# Antibody swaps against a DUF2249 protein

The target is a DUF2249 domain-containing protein from *Mesorhizobium*.

Target sequence: MMVYDVRRLASANKDSAILSMFDGLHTGEAVQVVCDFDPSRLERKFRAFFAEGYEWTCLRSGPPDWHIEIGKISTLPECGCK

Starting antibody Fv, each chain numbered sequentially: VH: QVQLKESGPGLVAPSQSLSITCTVSGFSLTSYAVNWVRQPPGKGLEWLGMITKSGSTSYNSALKSRLSISKDNSKSQVFLKMNSLHTDDTARYYCARDNRKGLDYWGQGTTLTVSS VL: DIQMTQSPASLSASVGETVTITCRASGNDETVVAWYQQKQGKSPQLLVYYDTLLADGVPSRFSGSGSGTQYSLKINSLQPEDFGSYYCQHMSYTTSTFGGGTKLEIK

This is the structural model for those sequences.
């Protein structure tokens, strides 16, 4: 499993880096993210933007560091639209 | 060469209905969502709604009761219908491709004037 | 729906100056922000997505920033082609809202 440590990035770029990393995953892939801020705010952003297309697991709760696993899953098939 | 082109009636009377067609080329409507956005003269952009690649729709909550979006994938067309038109609906209407990062390609827009 | 309060509504600046445009989302809801440029008489064009990432072909003098409810677009060393209107966009899976826009004029 890949580890993505964002602690050394500028604070303004941490959300964007994690969003971009997630967008680049294939379905069924997961990454462990290491961050130095409470990521619960970022999970709300994931829910608002990616809906049910992700899994989020807290591996270690901070402070000072949080370890989370973010996985890309397929959404359920859309029915009745075709 | 991704392209979107809107076509509509130009002028419509109040209380009537609007239909605008977005014809797309260079991509499939089964692969990308399409959004509708309008811009009144001299004013800002207003999001109207979208249709997903699978055909699900969502709408601006202030306009939802008057809007309907549909598509025909085989004809590469997306349709916007708006009922009960008011003069405040006078605007340029755009369709735009949604690549899940943002609206990366826009049509040139078509002007609707709602006037007696 | 989330409201996006964009400021300033208009701004005059000279070529070579640096300007900053801001957007604030209503409430405490988290958002993902995109930014658009619209030159007079033209359709909008995507500049920034995922808060800070530049769309293809956008010069590096543009930068997005922000987190939580406050977001900014910064343009360093303004060029003549940068004048026009700018819009932020809140994006979610289901709905979207544009800010009121900022008209950037040369002077």
């Amino acid at each position: 499993m890949m580890v993505y440590d964002v602690r050394r990035l500028a604070s303004a770029n941490k959300d964007s880096a994690i969003l971009s990393m997630f967008d680049g995953l294939h379905t069924g892939e997961a990454v462990q993210v290491v961050c130095d801020f409470d990521p619960s705010r970022l999970e709300r952003k994931f829910r608002a933007f990616f809906a049910e297309g992700y899994e989020w697991t807290c591996l270690r709760s901070g402070p000072p560091d949080w370890h989370i696993e973010i996985g890309k899953i397929s959404t359920l098939p859309e029915c009745g639209c075709k | 060469q991704v392209q979107l082109k809107e076509s509509g009636p130009g002028l419509v009377a109040p209380s009537q209905s609007l239909s605008i067609t977005c014809t797309v080329s260079g991509f499939s409507l089964t692969s990308y969502a399409v959004n509708w956005v309008r811009q009144p003269p001299g004013k800002g952009l207003e999001w109207l709604g979208m249709i997903t690649k699978s055909g699900s729709t969502s709408y601006n909550s202030a306009l939802k009761s008057r809007l309907s979006i549909s598509k025909d994938n085989s004809k590469s067309q997306v349709f916007l219908k708006m009922n009960s038109l008011h003069t405040d609906d006078t605007a340029r209407y755009y369709c735009a491709r949604d690549n899940r990062k943002g609206l990366d390609y826009w049509g040139q827009g078509t002007t609707l004037t709602v006037s007696s | 729906d989330i409201q996006m309060t964009q400021s300033p509504a208009s701004l005059s600046a000279s070529v070579g100056e640096t300007v900053t445009i801001t957007c604030r989302a209503s409430g405490n809801d988290e958002t993902v922000v995109a930014w658009y440029q619209q030159k007079q008489g033209k359709s909008p064009q995507l500049l920034v997505y995922y808060d800070t990432l530049l769309a293809d072909g956008v010069p590096s003098r543009f930068s997005g920033s922000g987190s939580g409810t406050q977001y900014s677009l910064k343009i360093n060393s303004l060029q003549p082609e940068d004048f026009g209107s700018y819009y932020c966009q809140h994006m979610s899976y289901t709905t979207s809202t544009f800010g009121g826009g900022t008209k950037l004029e040369i002077k």

All structures and outcomes here are computed from predicted interfaces rather than measured.

## 1. L:M91L

L:Met91 in CDR-L3 rests against the target's Phe49 (H: and L: mark the antibody's heavy and light chains; target residues have no prefix). The leucine mutant comes out level in the prediction, so the starting design remains the reference. Leucine reaches the same ring, suggesting that either hydrophobic side chain serves.

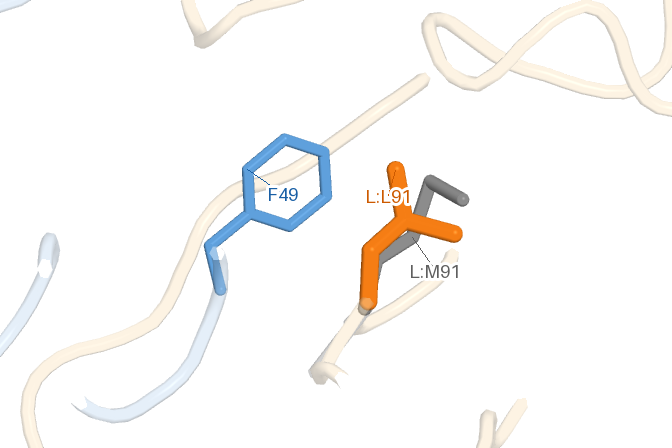
L:M91L beside Phe49, with the old side chain gray, the new one orange and target residues blue. Dashes in these pictures mark polar contacts in a single prediction; some don't hold up in repeat predictions, and the text doesn't count them.

## 2. L:V32R

In CDR-L1, L:Val32 lies against Lys45 and Phe49. With arginine here, the design falls behind in the prediction. The mutant has no reliable modelled placement, so I can only suspect that a long, positive side chain fits poorly beside Lys45.

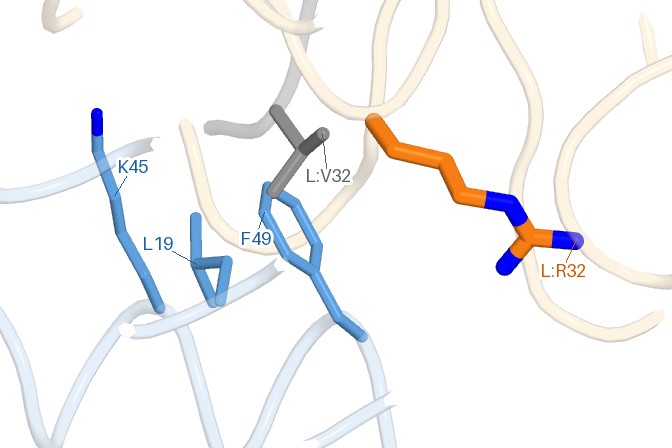
L:V32R with the target's Leu19, Lys45 and Phe49.

## 3. L:T31V

Next door, L:Thr31 hydrogen-bonds to Lys45 through its backbone. Valine comes out ahead in the prediction and gives us a new reference. The backbone bond survives, and H:Arg100 gains contact with Phe49. Valine has much the same shape without the hydroxyl, which seems dispensable, though the local contacts don't explain the gain.

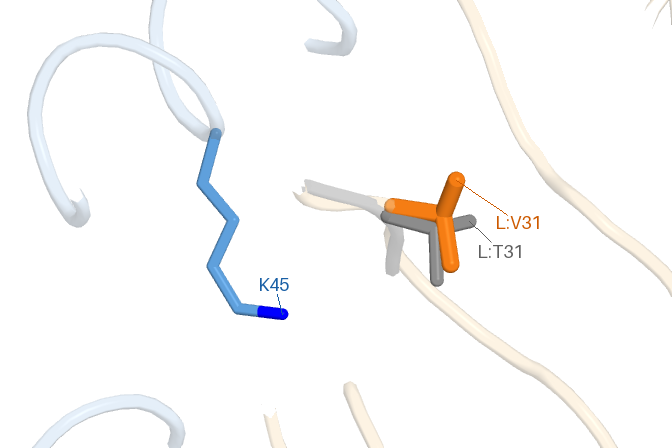
L:T31V beside the target's Lys45.

## 4. L:Y93S

L:Tyr93 in CDR-L3 touches Ala48 and Ala51 and shares a main-chain hydrogen bond with Ala48. The prediction puts serine about even with the reference, so tyrosine stays. Serine keeps that bond and adds one from its hydroxyl to the Ala48 backbone, perhaps offsetting the lost packing.

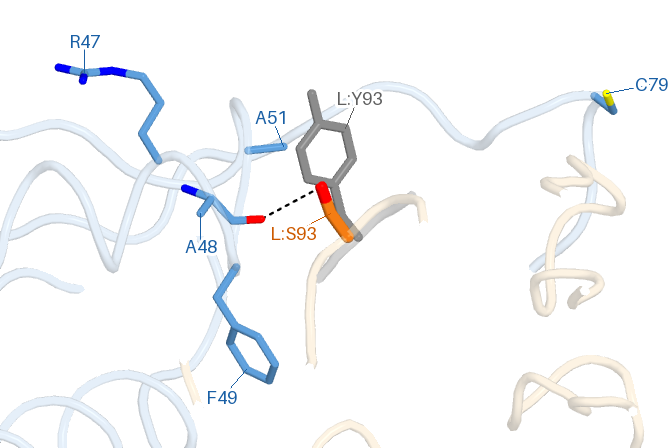
L:Y93S among the target's Arg47, Ala48, Phe49, Ala51 and Cys79.

## 5. H:R100N

H:Arg100 in CDR-H3 forms a salt bridge with Asp23 and contacts Phe49, Phe50, Glu78 and Gly80, while sitting near the positive Lys72. The asparagine mutant moves ahead in the prediction and becomes the reference.

H:Asn100 hydrogen-bonds to Asp23, H:Lys101 takes over the salt bridge, and L:Tyr50 loses its hydrogen bond to that aspartate. The likely benefit is relief from repulsion by Lys72 while Asp23 keeps a charged partner.

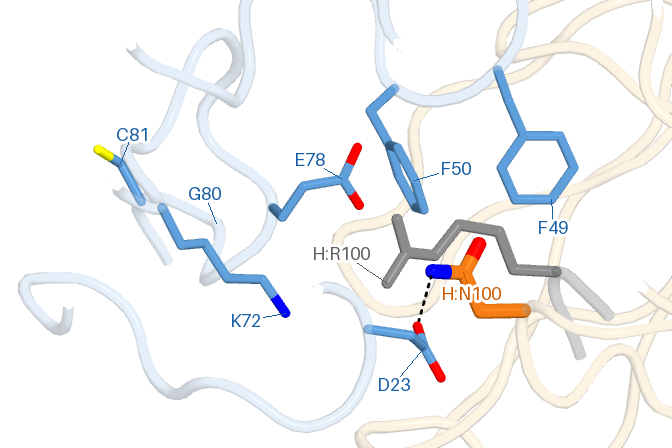
H:R100N with target residues including Asp23, Phe49, Lys72 and Glu78.

## 6. H:K53E

This swap reverses the charge of H:Lys53, a CDR-H2 residue with no consistent target contact. It comes out behind in the prediction. Glutamate finds no lasting partner either, although L:Val32 gains contact with Lys45 and L:Tyr93 bonds to Ala48. Repulsion from Glu78 is conceivable, but the contacts don't establish a cause.

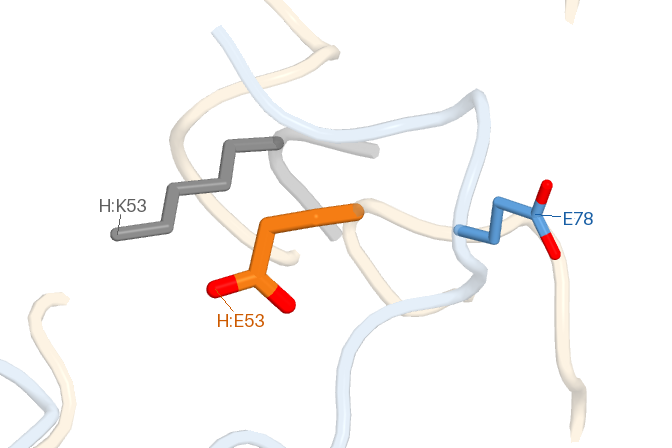
H:K53E and the target's Glu78.

## 7. L:S92K

L:Ser92 in CDR-L3 only grazes Ala48 and Phe49. Lysine leaves the prediction essentially unchanged and is not kept. It settles against Ala48, and the L:Tyr93 main-chain bond to Ala48 appears, but L:Asp29 loses its salt bridge with Arg44. These changes may simply cancel.

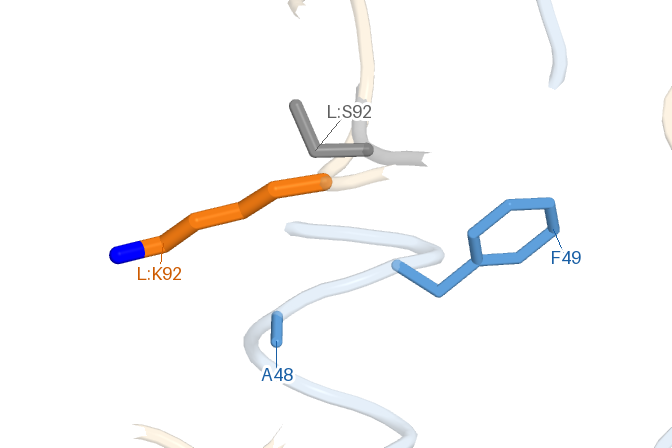
L:S92K beside the target's Ala48 and Phe49.

## 8. L:L53Q

L:Leu53 in CDR-L2 leans on Ser16. The glutamine mutant lands behind the reference in the prediction. It still touches Ser16 and even hydrogen-bonds to it, while L:Val32 gains contact with Lys45. Possibly the new bond does not repay the cost of taking an amide out of water.

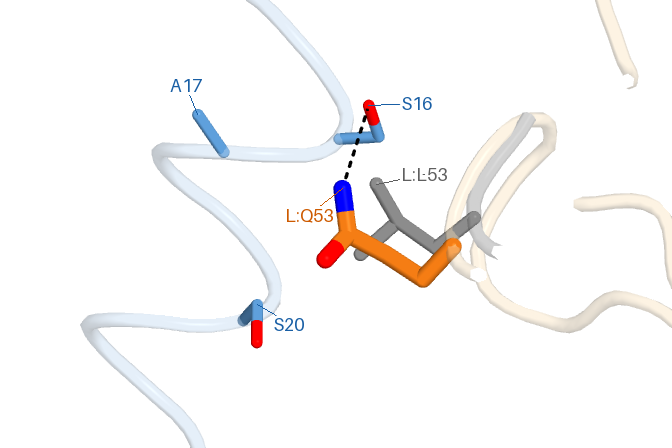
L:L53Q with the target's Ser16, Ala17 and Ser20.

## 9. L:Y93R

In the current reference, L:Tyr93 sits against Ala51. Arginine comes out behind in the prediction. It retains that contact, but the salt bridge from L:Asp29 to Arg44 disappears and L:Asp51 approaches the like-charged Asp15. Since serine was tolerated, I would suspect arginine's charge or length more than the missing ring.

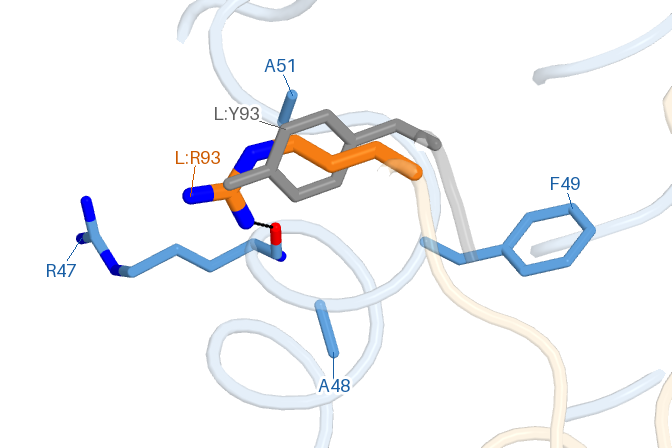
L:Y93R near the target's Arg47, Ala48, Phe49 and Ala51.

## 10. L:Y50F

L:Tyr50 in CDR-L2 nestles among Ser16, Leu19, Ser20, Asp23 and Phe49, its backbone hydrogen-bonded to Ser16. Phenylalanine pulls ahead in the prediction and is carried forward. All those contacts persist. The hydroxyl had already lost its bond to Asp23 with H:R100N, so removing it probably avoids burying an unsatisfied polar group.

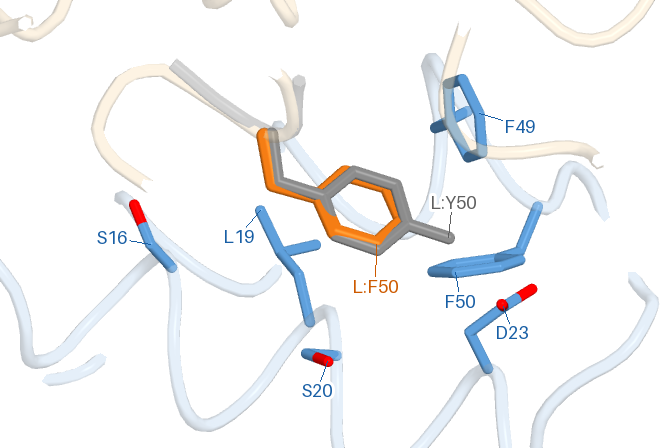
L:Y50F among the target's Ser16, Leu19, Ser20, Asp23, Phe49 and Phe50.

## 11. L:S92N

L:Ser92 now makes a backbone hydrogen bond to Lys82, the target's last residue. Swapping in asparagine puts the design behind in the prediction. The residue contacts Ala48 instead, and L:Tyr93 regains its bond there, but L:Glu30 loses its salt bridge with Lys45. The lost polar contacts may outweigh the gains; size alone is an unlikely cause, since lysine was tolerated earlier.

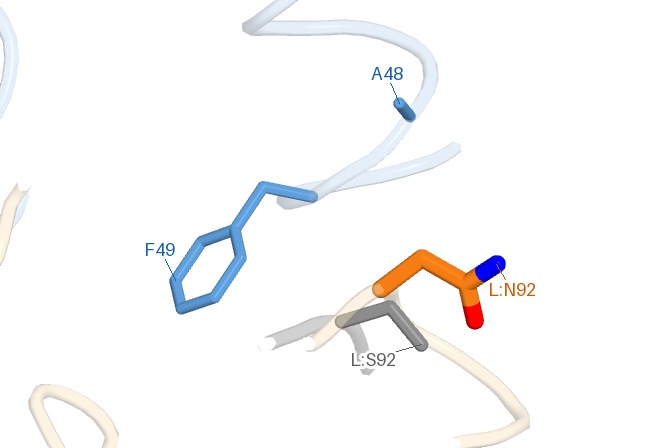
L:S92N beside the target's Ala48 and Phe49.

## 12. H:K101R

H:Lys101 in CDR-H3 holds the salt bridge with Asp23. Arginine roughly ties in the prediction, and the reference stands. It keeps the bridge, lies against Asp23 and hydrogen-bonds to the Ser20 backbone, while H:Lys53 switches to a main-chain bond with Lys82. The extra contacts bring no clear advantage, suggesting that charge is what matters here.

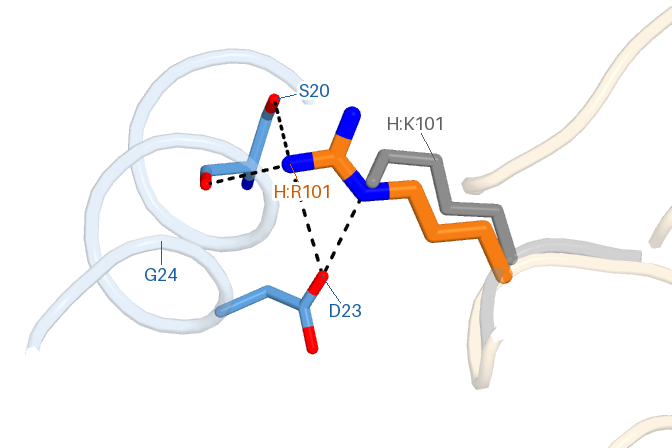
H:K101R with the target's Ser20, Asp23 and Gly24.

## 13. H:A33W

H:Ala33 in CDR-H1 touches Lys82. The tryptophan mutant ends up behind in the prediction. The pose shifts, leaving the indole just brushing Thr75. Although L:Tyr93 picks up Phe49 and Phe50, contacts with Lys82 are lost from H:Met50, H:Thr52 and H:Lys53. The ring is probably too large for the space alanine occupied.

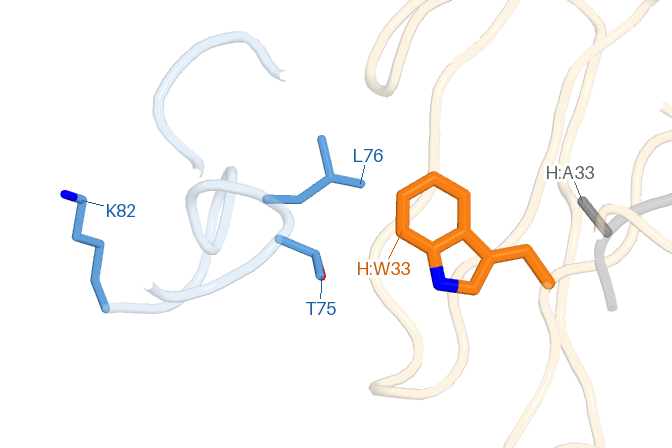
H:A33W with the target's Thr75, Leu76 and Lys82.

## 14. H:N99G, H:K101R and L:M91S

Three swaps arrive together. Beforehand, H:Asn99 in CDR-H3 has no regular target partner, H:Lys101 pairs with Asp23, and L:Met91 touches Phe49. The combination comes out ahead in the prediction and becomes the reference.

H:Gly99 skims Asp23, and L:Ser91 still meets Phe49. H:Arg101 lies against Asp23, keeps the salt bridge and bonds to both the backbone and side chain of Ser20. L:Tyr93 regains its Ala48 bond, while H:Lys53 and L:Ser92 lose their bonds to Lys82 and L:Glu30 loses its bridge to Lys45. Arginine alone was neutral, so the smaller residues may help the loops settle, but no single swap can take the credit.

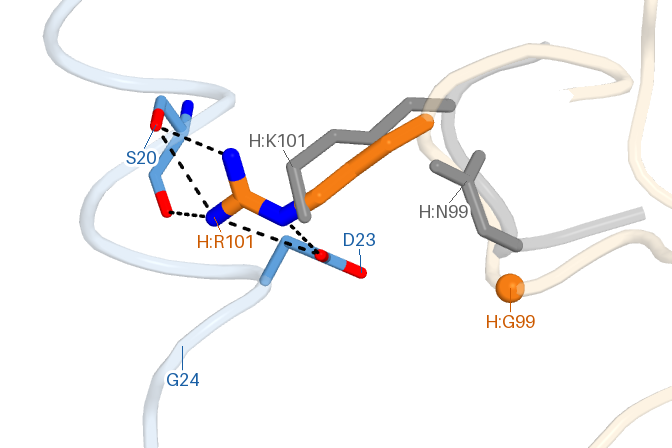
H:K101R and H:N99G with the target's Ser20, Asp23 and Gly24.

## 15. L:Y93L

L:Tyr93 has both its main-chain bond with Ala48 and its contact with Ala51. Leucine comes out far behind in the prediction and is discarded. It touches Ala48 but keeps neither of those interactions. Serine preserved the bond and was tolerated in an earlier reference, so leucine's branched shape may be pushing the backbone out of position.

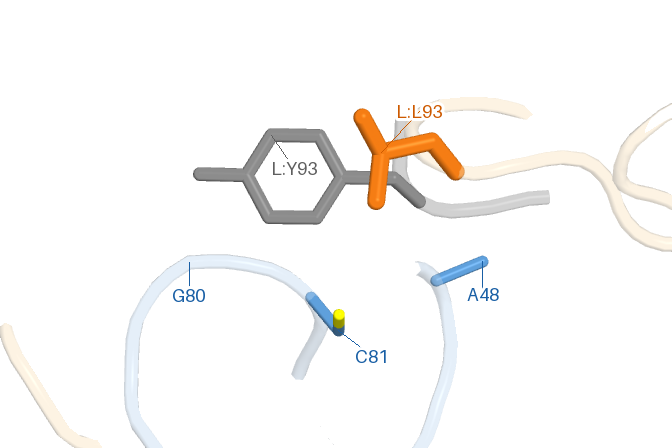
L:Y93L, with the old binder laid onto the new pose, near the target's Ala48, Gly80 and Cys81.

## The final design

The best design is mutant 14, carrying H:N99G, H:R100N, H:K101R, L:T31V, L:Y50F and L:M91S. It comes out far ahead of the start in the prediction, with a confidently modelled interface.

Final sequence: VH: QVQLKESGPGLVAPSQSLSITCTVSGFSLTSYAVNWVRQPPGKGLEWLGMITKSGSTSYNSALKSRLSISKDNSKSQVFLKMNSLHTDDTARYYCARDGNRGLDYWGQGTTLTVSS VL: DIQMTQSPASLSASVGETVTITCRASGNDEVVVAWYQQKQGKSPQLLVYFDTLLADGVPSRFSGSGSGTQYSLKINSLQPEDFGSYYCQHSSYTTSTFGGGTKLEIK

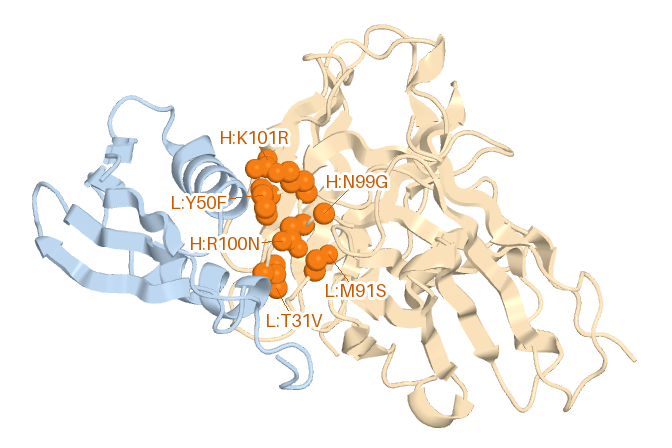
The whole final complex, with the target pale blue, the binder pale orange and side chains that differ from the start as orange spheres.

## What this target wants

The predictions favor a binder that covers the target's helical surface with the light-chain loops and CDR-H3. Around Leu19 and Phe49 they prefer nonpolar side chains: phenylalanine at L:50 and compact valine at L:32, with L:Leu53 over Ser16. Position L:91 is more permissive.

At Asp23, the favored arrangement is a neutral hydrogen-bond donor at H:100 beside a positive residue at H:101. Acidic residues meet the basic patch, L:Glu30 pairing with Arg41 and Arg44 and L:Asp51 with Lys45, while L:Thr52 bonds to Asn13 and Ser16; none of these three was varied. Main-chain bonds also carry the modelled interface, from L:31 to Lys45, where valine is preferred, and from L:93 to Ala48, where tyrosine or serine serves.

The predictions argue against arginine at L:32, L:93 or H:100, amides at L:53 or L:92, glutamate at H:53, a bulky ring at H:33 and, above all, leucine at L:93.